# Shaping a nanobody against Pcc1

A phenylalanine projects from a helix, beside the edge of a beta sheet. This is our site on Pcc1, a KEOPS complex subunit from Halobacteriales. Every structure and outcome here is computed; nothing is measured.

The target: MSRPHAATLVFDYADSTAARLVAASVEQELDDIEGDRTHATLTRSEASIEVRVTADDLTALRAGMNTWFSLVEVAESVAEV

The starting nanobody: QVQLVESGGGLVQAGDSLRVSCAGSGFTESDLVIGWFRQAPGKEREFVASIMNPRIRLYADSVRGRFTISRDNAESMMYLQMNSLKPEDTAVYYCAAHRADDRDVDEPDSPAYWGQGTQVTVSS

Structure prediction before any mutation:
Amino acid sequence: MSRPHAATLVFDYADSTAARLVAASVEQELDDIEGDRTHATLTRSEASIEVRVTADDLTALRAGMNTWFSLVEVAESVAEV
Amino acid sequence: QVQLVESGGGLVQAGDSLRVSCAGSGFTESDLVIGWFRQAPGKEREFVASIMNPRIRLYADSVRGRFTISRDNAESMMYLQMNSLKPEDTAVYYCAAHRADDRDVDEPDSPAYWGQGTQVTVSS
Repeated sequence: MSRPHAATLVFDYADSTAARLVAASVEQELDDIEGDRTHATLTRSEASIEVRVTADDLTALRAGMNTWFSLVEVAESVAEV
Repeated sequence: QVQLVESGGGLVQAGDSLRVSCAGSGFTESDLVIGWFRQAPGKEREFVASIMNPRIRLYADSVRGRFTISRDNAESMMYLQMNSLKPEDTAVYYCAAHRADDRDVDEPDSPAYWGQGTQVTVSS
């Protein structure tokens, strides 16, 4: 069942190596952190990462976006990017 | 005093591209998160896009893949490049600013500062 609310976060990096490292770290956590009311997909393109979050309602959407924003920030810190 | 001034709106046909601009003054760019909202006739103002820092951009799903937000801090300018325009993109487009620690950038009541708006009309 598709969720009616969605938004997309785009993260830009200096080069494709940085994006690949962050994406790999985040991809390992995808299935473990999705809740019942949100879903997310990750796409990597060149030096960018795109995280599309879908949710049952606006409150869930904002919570999902904040969770993914924080997760990507942690992955960036680990990858030293 | 924070001021935001939009420009670049106009009348275009479906499928066309258009770039709207936002000139900002009265603030340090690191203190504010700048973005775009739009309001179609008879509808509530809705979030379009935001640039939270040079590397992080947020887009509403309705514009994903078609619109690109960018920022030129040296010129205190923000741009919204709108490609593959559709009639449903017709609206007044507003530049808006949030405080840097505000994570509710997609909430229409959250921005502290607004521009006057620029009209974009897309005919079919």

Numbering is sequential along each chain, with no antibody scheme. The binder's CDR2 loop forms backbone hydrogen bonds with target Thr8, Val10 and Asp12, while CDR3 reaches the helix carrying target Arg62 and that phenylalanine, Phe69. Each variant changes the best binder so far, which we call the parent.

## 1. Positions 57 and 58

We begin in CDR2, with lysine in place of Arg57 and serine in place of Leu58. The arginine touches target Val10 and forms a salt bridge with Asp12; the leucine rests against target Leu9 and Met65.

This variant's predicted engagement with the target fades. No reliable pose emerges, so we can only suspect that small, polar serine gives up useful hydrophobic contact.

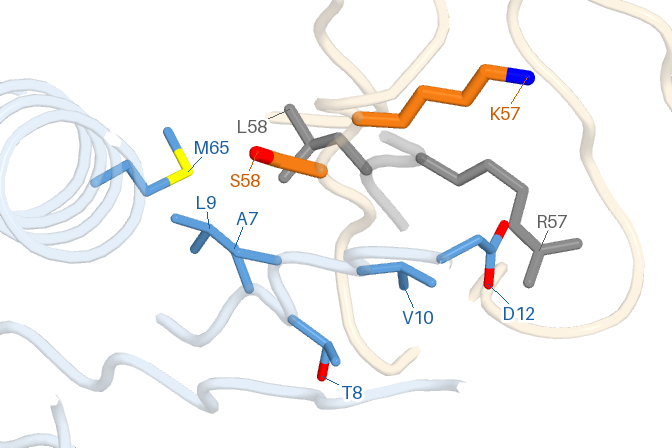
Lysine in place of Arg57 and serine in place of Leu58 near target Leu9, Asp12 and Met65, with old side chains gray, new ones orange and target residues blue. Throughout, dashed lines are the polar contacts of just the one model drawn; the text counts only contacts that most of the models share.

## 2. Positions 57 and 103

Next comes aspartate in place of Arg57, the partner of target Asp12, with threonine in place of CDR3's Arg103, which leans on target Phe69.

Predicted affinity comes out far behind the parent's. The pose is uncertain, but aspartate may be repelled by target Asp12.

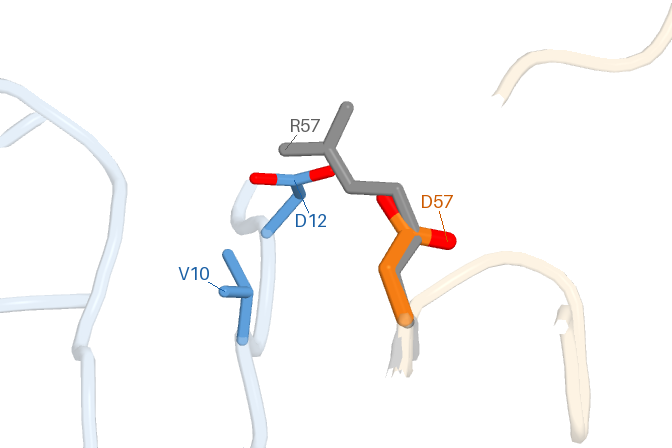
Aspartate in place of Arg57 near target Val10 and Asp12, overlaid on the parent's pose.

## 3. Positions 56 and 58

Now take methionine in place of Ile56 and tyrosine in place of Leu58. The isoleucine contacts target Phe11 and Phe69, the leucine target Leu9 and Met65.

Modelled binding is worse than the parent's. Without a dependable structure, crowding by the longer side chains remains a guess.

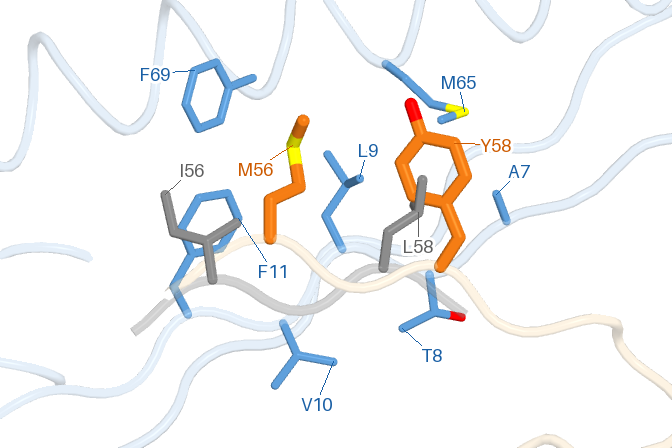
Methionine in place of Ile56 and tyrosine in place of Leu58, near target Leu9, Phe11, Met65 and Phe69.

## 4. Positions 58 and 59

Here we have phenylalanine in place of both Leu58 and Tyr59. The leucine meets target Leu9 and Met65; the tyrosine covers target Val10 and bonds through its backbone to Thr8.

Following these changes, the complex shows impaired binding in the prediction. Its geometry is unresolved, though a ring may fit poorly where leucine sits.

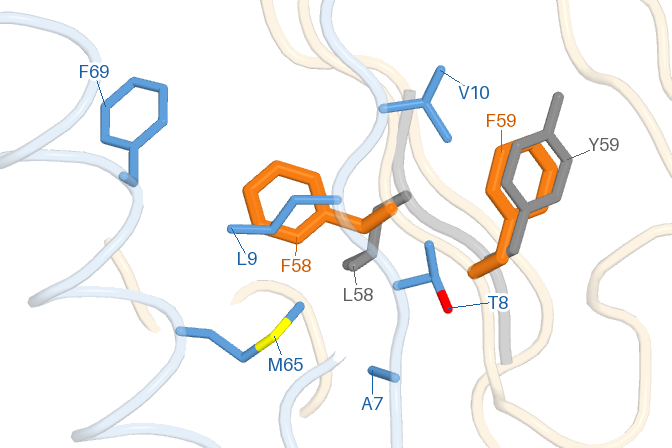
Phenylalanine in place of Leu58 and Tyr59, near target Leu9, Val10 and Met65.

## 5. Positions 57 and 106

Consider serine in place of Arg57 and isoleucine in place of CDR3's Asp106. Both old residues form salt bridges, with target Asp12 and Arg62 respectively.

The verdict on predicted affinity: greatly improved, and this becomes the parent. Ser57 keeps only the backbone bond to target Val10, Ile106 reaches target Phe69, and binder Glu107 loses its bridge to target Arg62. New hydrophobic contact may outweigh the lost charge pairs, but we cannot credit either change alone.

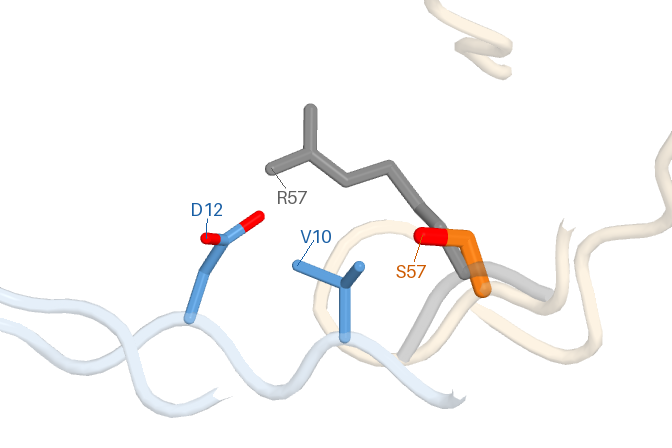
Serine in place of Arg57, near target Val10 and Asp12.

## 6. Positions 56 and 59

We turn to leucine in place of Ile56, which touches target Phe11 and Phe69, and asparagine in place of Tyr59, which covers target Val10.

Engagement is expected to fade sharply. Leu56 meets both rings and binder Glu107 regains its bridge, but Asn59 keeps only the backbone bond to target Thr8. Uncovering the valine is a plausible cost.

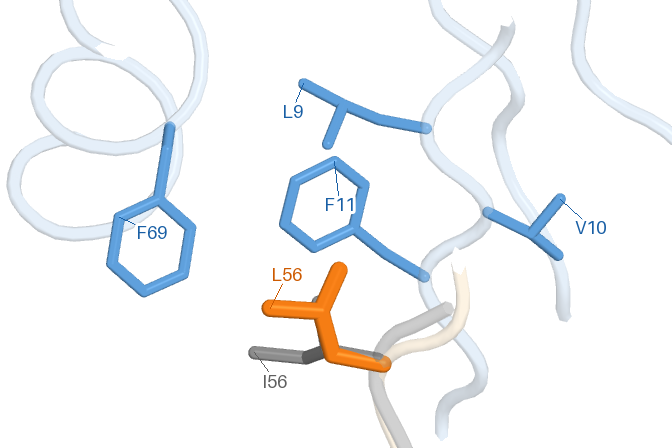
Leucine in place of Ile56, near target Phe11 and Phe69.

## 7. Positions 107 and 109

In CDR3, we have aspartate in place of Glu107 and asparagine in place of Asp109. The glutamate only grazes target Arg62, while Asp109 forms a salt bridge with it.

Set against the parent, computed affinity comes out behind. Asp107 takes over the bridge, and Asn109 makes no lasting contact. Perhaps the relocated charge pair suits the loop less well.

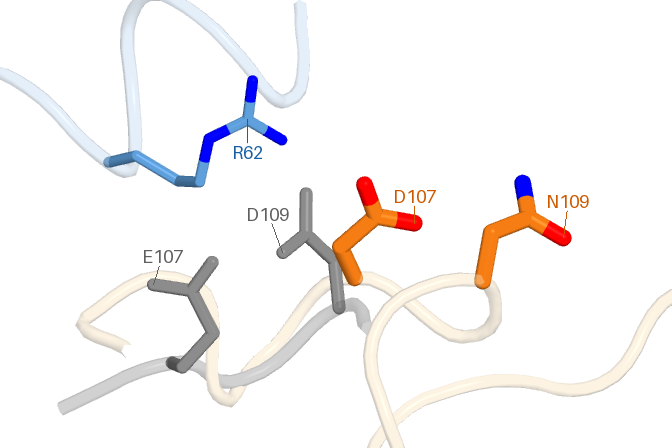
Aspartate in place of Glu107 and asparagine in place of Asp109 near target Arg62, with the parent overlaid on the variant's pose.

## 8. Positions 52 and 56

Back in CDR2, take phenylalanine in place of Met52 and valine in place of Ile56. Both old residues touch target Phe69, and the isoleucine also meets target Phe11.

Predicted binding is better than the parent's, so both changes carry forward. The new residues keep those partners. Binder Arg103 gains a salt bridge with target Glu73, while binder Arg55 loses some contact with target Asp12. A ring against a ring, with valine making room, could explain the gain.

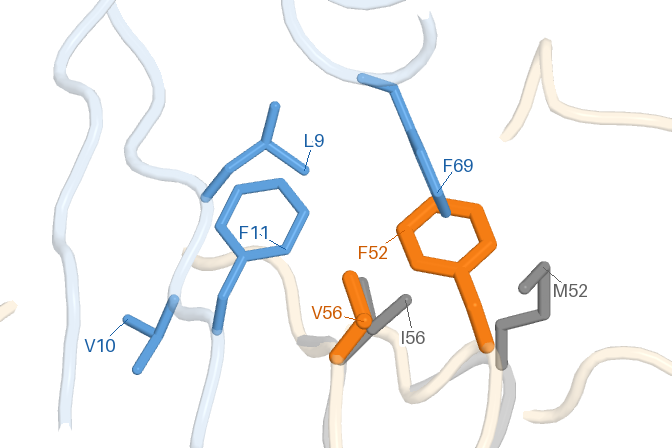
Phenylalanine in place of Met52 and valine in place of Ile56, near target Phe11 and Phe69.

## 9. Positions 58 and 59

This variant has asparagine in place of Leu58 and lysine in place of Tyr59. The parent's leucine nestles among target Ala7, Thr8, Leu9 and Met65; its tyrosine covers target Val10.

With these changes, the modelled complex shows severely impaired binding. Asn58 touches only target Leu9, Lys59 keeps only its backbone bond, and binder Ile106 leaves target Leu61. Polar side chains probably serve this greasy patch poorly.

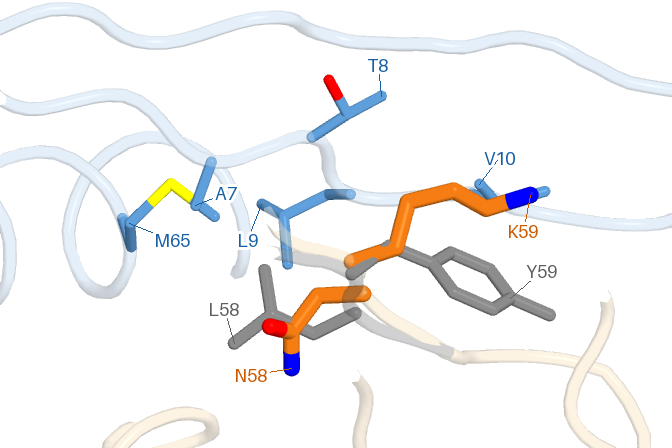
Asparagine in place of Leu58 and lysine in place of Tyr59, near target Leu9, Val10 and Met65.

## 10. Positions 55 and 103

Next is lysine in place of CDR2's Arg55 and serine in place of Arg103. Arg55 bonds to target Asp12's backbone and pairs with Glu76. Arg103 leans on target Phe69, hydrogen-bonds to Ser70 and pairs with Glu73.

Predicted affinity: heavily compromised. Lys55 keeps the salt bridge and backbone pairing and touches target Asp12, but lacks arginine's additional hydrogen bond. Ser103 merely brushes target Asn66. Arginine's ability to hold several partners at once likely matters at one or both positions.

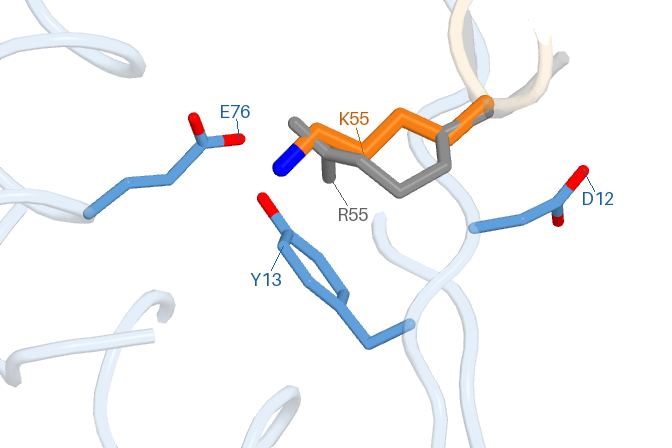
Lysine in place of Arg55, near target Asp12, Tyr13 and Glu76.

## 11. Positions 52 and 57

Now consider arginine in place of Phe52, which contacts target Phe69, and asparagine in place of Ser57, whose backbone bonds to target Val10.

Computed engagement falls away steeply. There is no trustworthy pose to inspect, though a charge at binder position 52 may be unwelcome among hydrophobic neighbours.

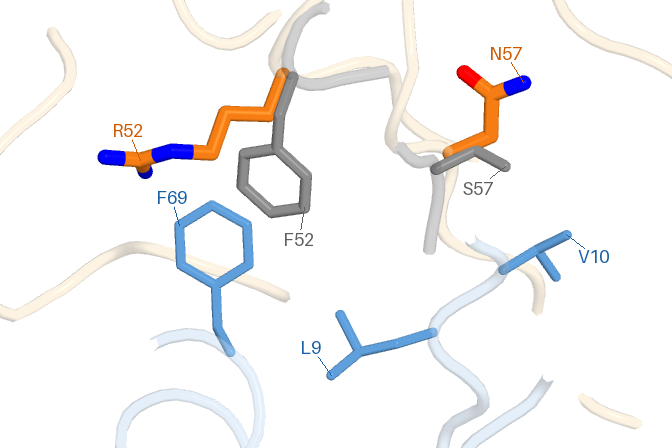
Arginine in place of Phe52 and asparagine in place of Ser57, near target Leu9, Val10 and Phe69.

## 12. Positions 55 and 57

Here is glycine in place of Arg55, which holds target Asp12 and Glu76, with lysine in place of Ser57, the backbone partner of target Val10.

Expected affinity trails the parent's by a wide margin. Both backbone pairings survive, and Lys57 adds a salt bridge with target Asp12. That apparently cannot offset the missing arginine side chain, and glycine may also loosen the loop.

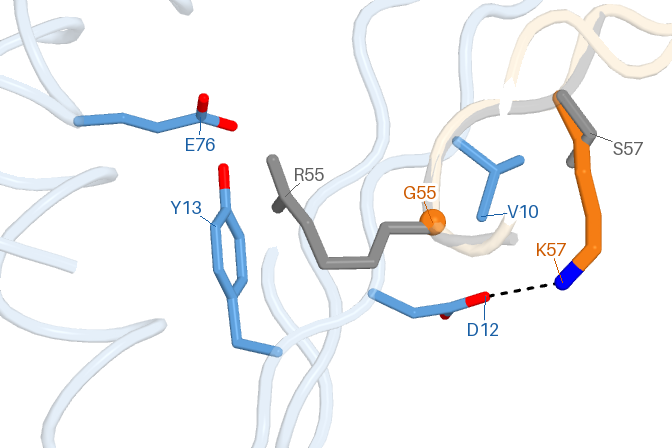
Glycine in place of Arg55 and lysine in place of Ser57, near target Val10, Asp12 and Glu76.

## 13. Positions 59 and 103

We move to alanine in place of Tyr59, which covers target Val10, and tyrosine in place of Arg103, which engages target Phe69, Ser70 and Glu73.

Binding is predicted to be far worse than the parent's. The new contacts are uncertain, but alanine presumably covers little, and tyrosine offers no positive charge.

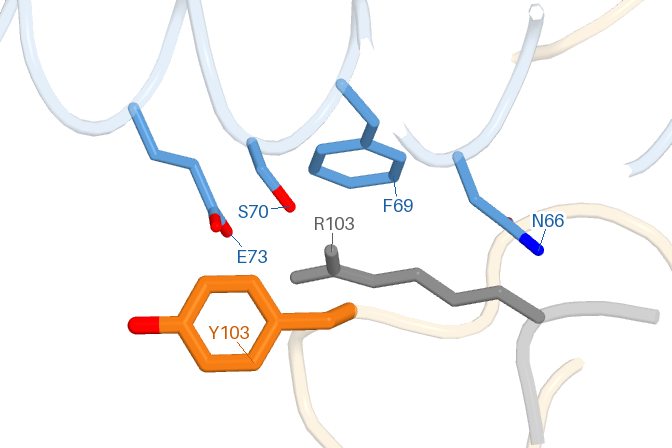
Tyrosine in place of Arg103 near target Phe69, Ser70 and Glu73, overlaid on the parent's pose.

## 14. Positions 52 and 106

Take tryptophan in place of Phe52, beside target Phe69, and proline in place of Ile106, which in this parent lies against target Leu61 and Met65.

Following these changes, computed binding is badly impaired. Trp52 contacts target Leu9 as well as Phe69, and binder Val105 reaches target Met65. However, Pro106 has no stable partner, and binder Leu58 leaves target Thr8. Losing isoleucine may hurt, as may the bulkier ring.

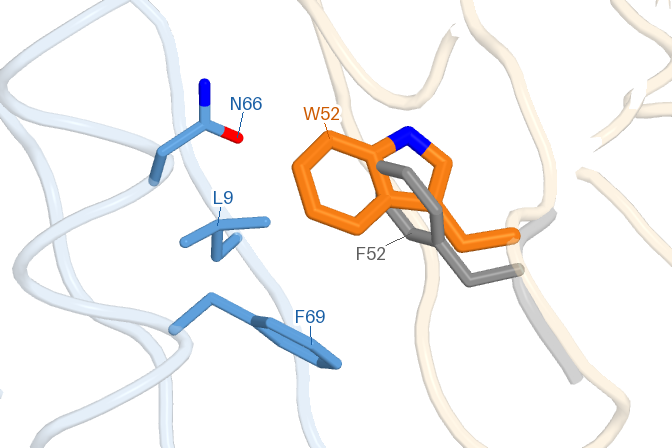
Tryptophan in place of Phe52, near target Leu9, Asn66 and Phe69.

## 15. Positions 52 and 57

This time we have asparagine in place of Phe52, the neighbour of target Phe69, and phenylalanine in place of Ser57, which meets target Val10 through its backbone.

The call on modelled affinity: greatly compromised. Phe57 rests on target Val10, but Asn52 finds no consistent contact. Binder Arg55 loses its backbone pairing with target Asp12, and binder Asp104 its salt bridge with target Arg62. A ring at 57 seems no substitute for one at 52.

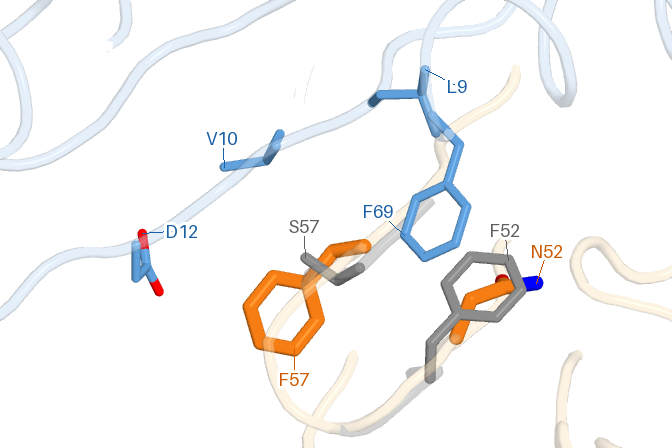
Asparagine in place of Phe52 and phenylalanine in place of Ser57, near target Val10, Asp12 and Phe69.

## 16. Positions 58 and 103

Consider valine in place of Leu58, which touches target Ala7, Thr8, Leu9 and Met65, and leucine in place of Arg103, which holds target Phe69, Ser70 and Glu73.

Predicted engagement weakens greatly. Val58 reaches only target Leu9 and Met65, and Leu103 only target Asn66. Hydrophobic character alone seems insufficient when reach and charge are lost.

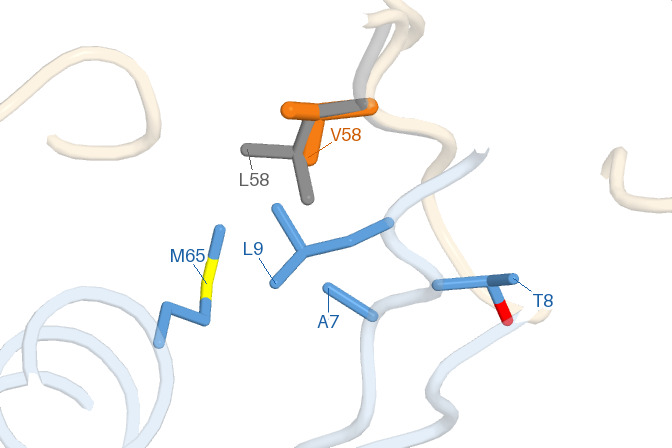
Valine in place of Leu58, near target Ala7, Thr8, Leu9 and Met65.

## 17. Positions 52 and 105

Now we have tryptophan in place of Phe52, against target Phe69, with threonine in place of CDR3's Val105, which has no regular target partner.

Computed affinity comes out behind the parent's. Trp52 touches target Leu9, Met65 and Phe69, and Thr105 still lacks a partner. Binder Arg103 gains contact with target Asn66 but loses its bridge to Glu73, so the larger ring may be displacing it.

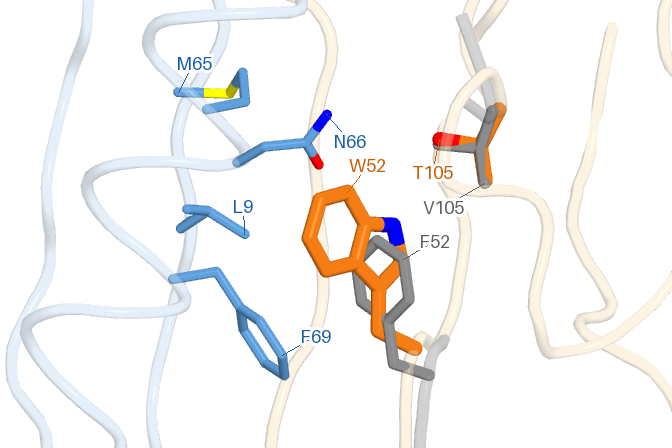
Tryptophan in place of Phe52 and threonine in place of Val105, near target Leu9, Met65, Asn66 and Phe69.

## What this target wants

The best design overall is variant 8, predicted to bind far better than the starting nanobody, with a confidently modelled interface. It carries phenylalanine in place of Met52, valine in place of Ile56, serine in place of Arg57 and isoleucine in place of Asp106.

Its sequence: QVQLVESGGGLVQAGDSLRVSCAGSGFTESDLVIGWFRQAPGKEREFVASIFNPRVSLYADSVRGRFTISRDNAESMMYLQMNSLKPEDTAVYYCAAHRADDRDVIEPDSPAYWGQGTQVTVSS

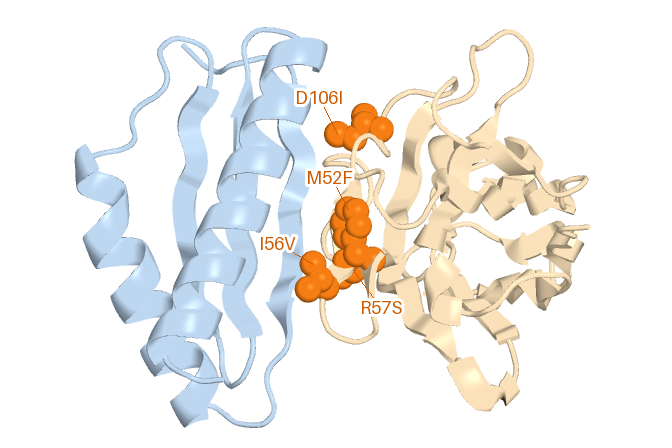
The whole final complex, with the target pale blue, the binder pale orange and side chains that differ from the start as orange spheres.

Because the changes come in pairs, preferences at single positions are inferences. The predictions favor a CDR2 backbone paired with target Thr8, Val10 and Asp12, supported by well-sized hydrophobic side chains. That means binder Phe52 and Val56 around target Phe69, binder Leu58 against target Leu9 and Met65, and binder Tyr59 over target Val10. From CDR3, Ile106 extends this patch to target Leu61 and Met65. At binder position 57, a small serine appears sufficient.

Around that core, the predictions favor arginines at binder positions 55 and 103, facing target Glu76 and Glu73, and acidic CDR3 residues near target Arg62. The binder's framework residues Asp61 and Arg64 pair with target Arg52 and Glu50, though no variant tests them.

They disfavor polar residues or tryptophan at binder position 52, proline at 106, and replacing Arg55, Leu58, Tyr59 or Arg103. In these models, a new salt bridge or an extra contact is a poor bargain when it costs the fit already there.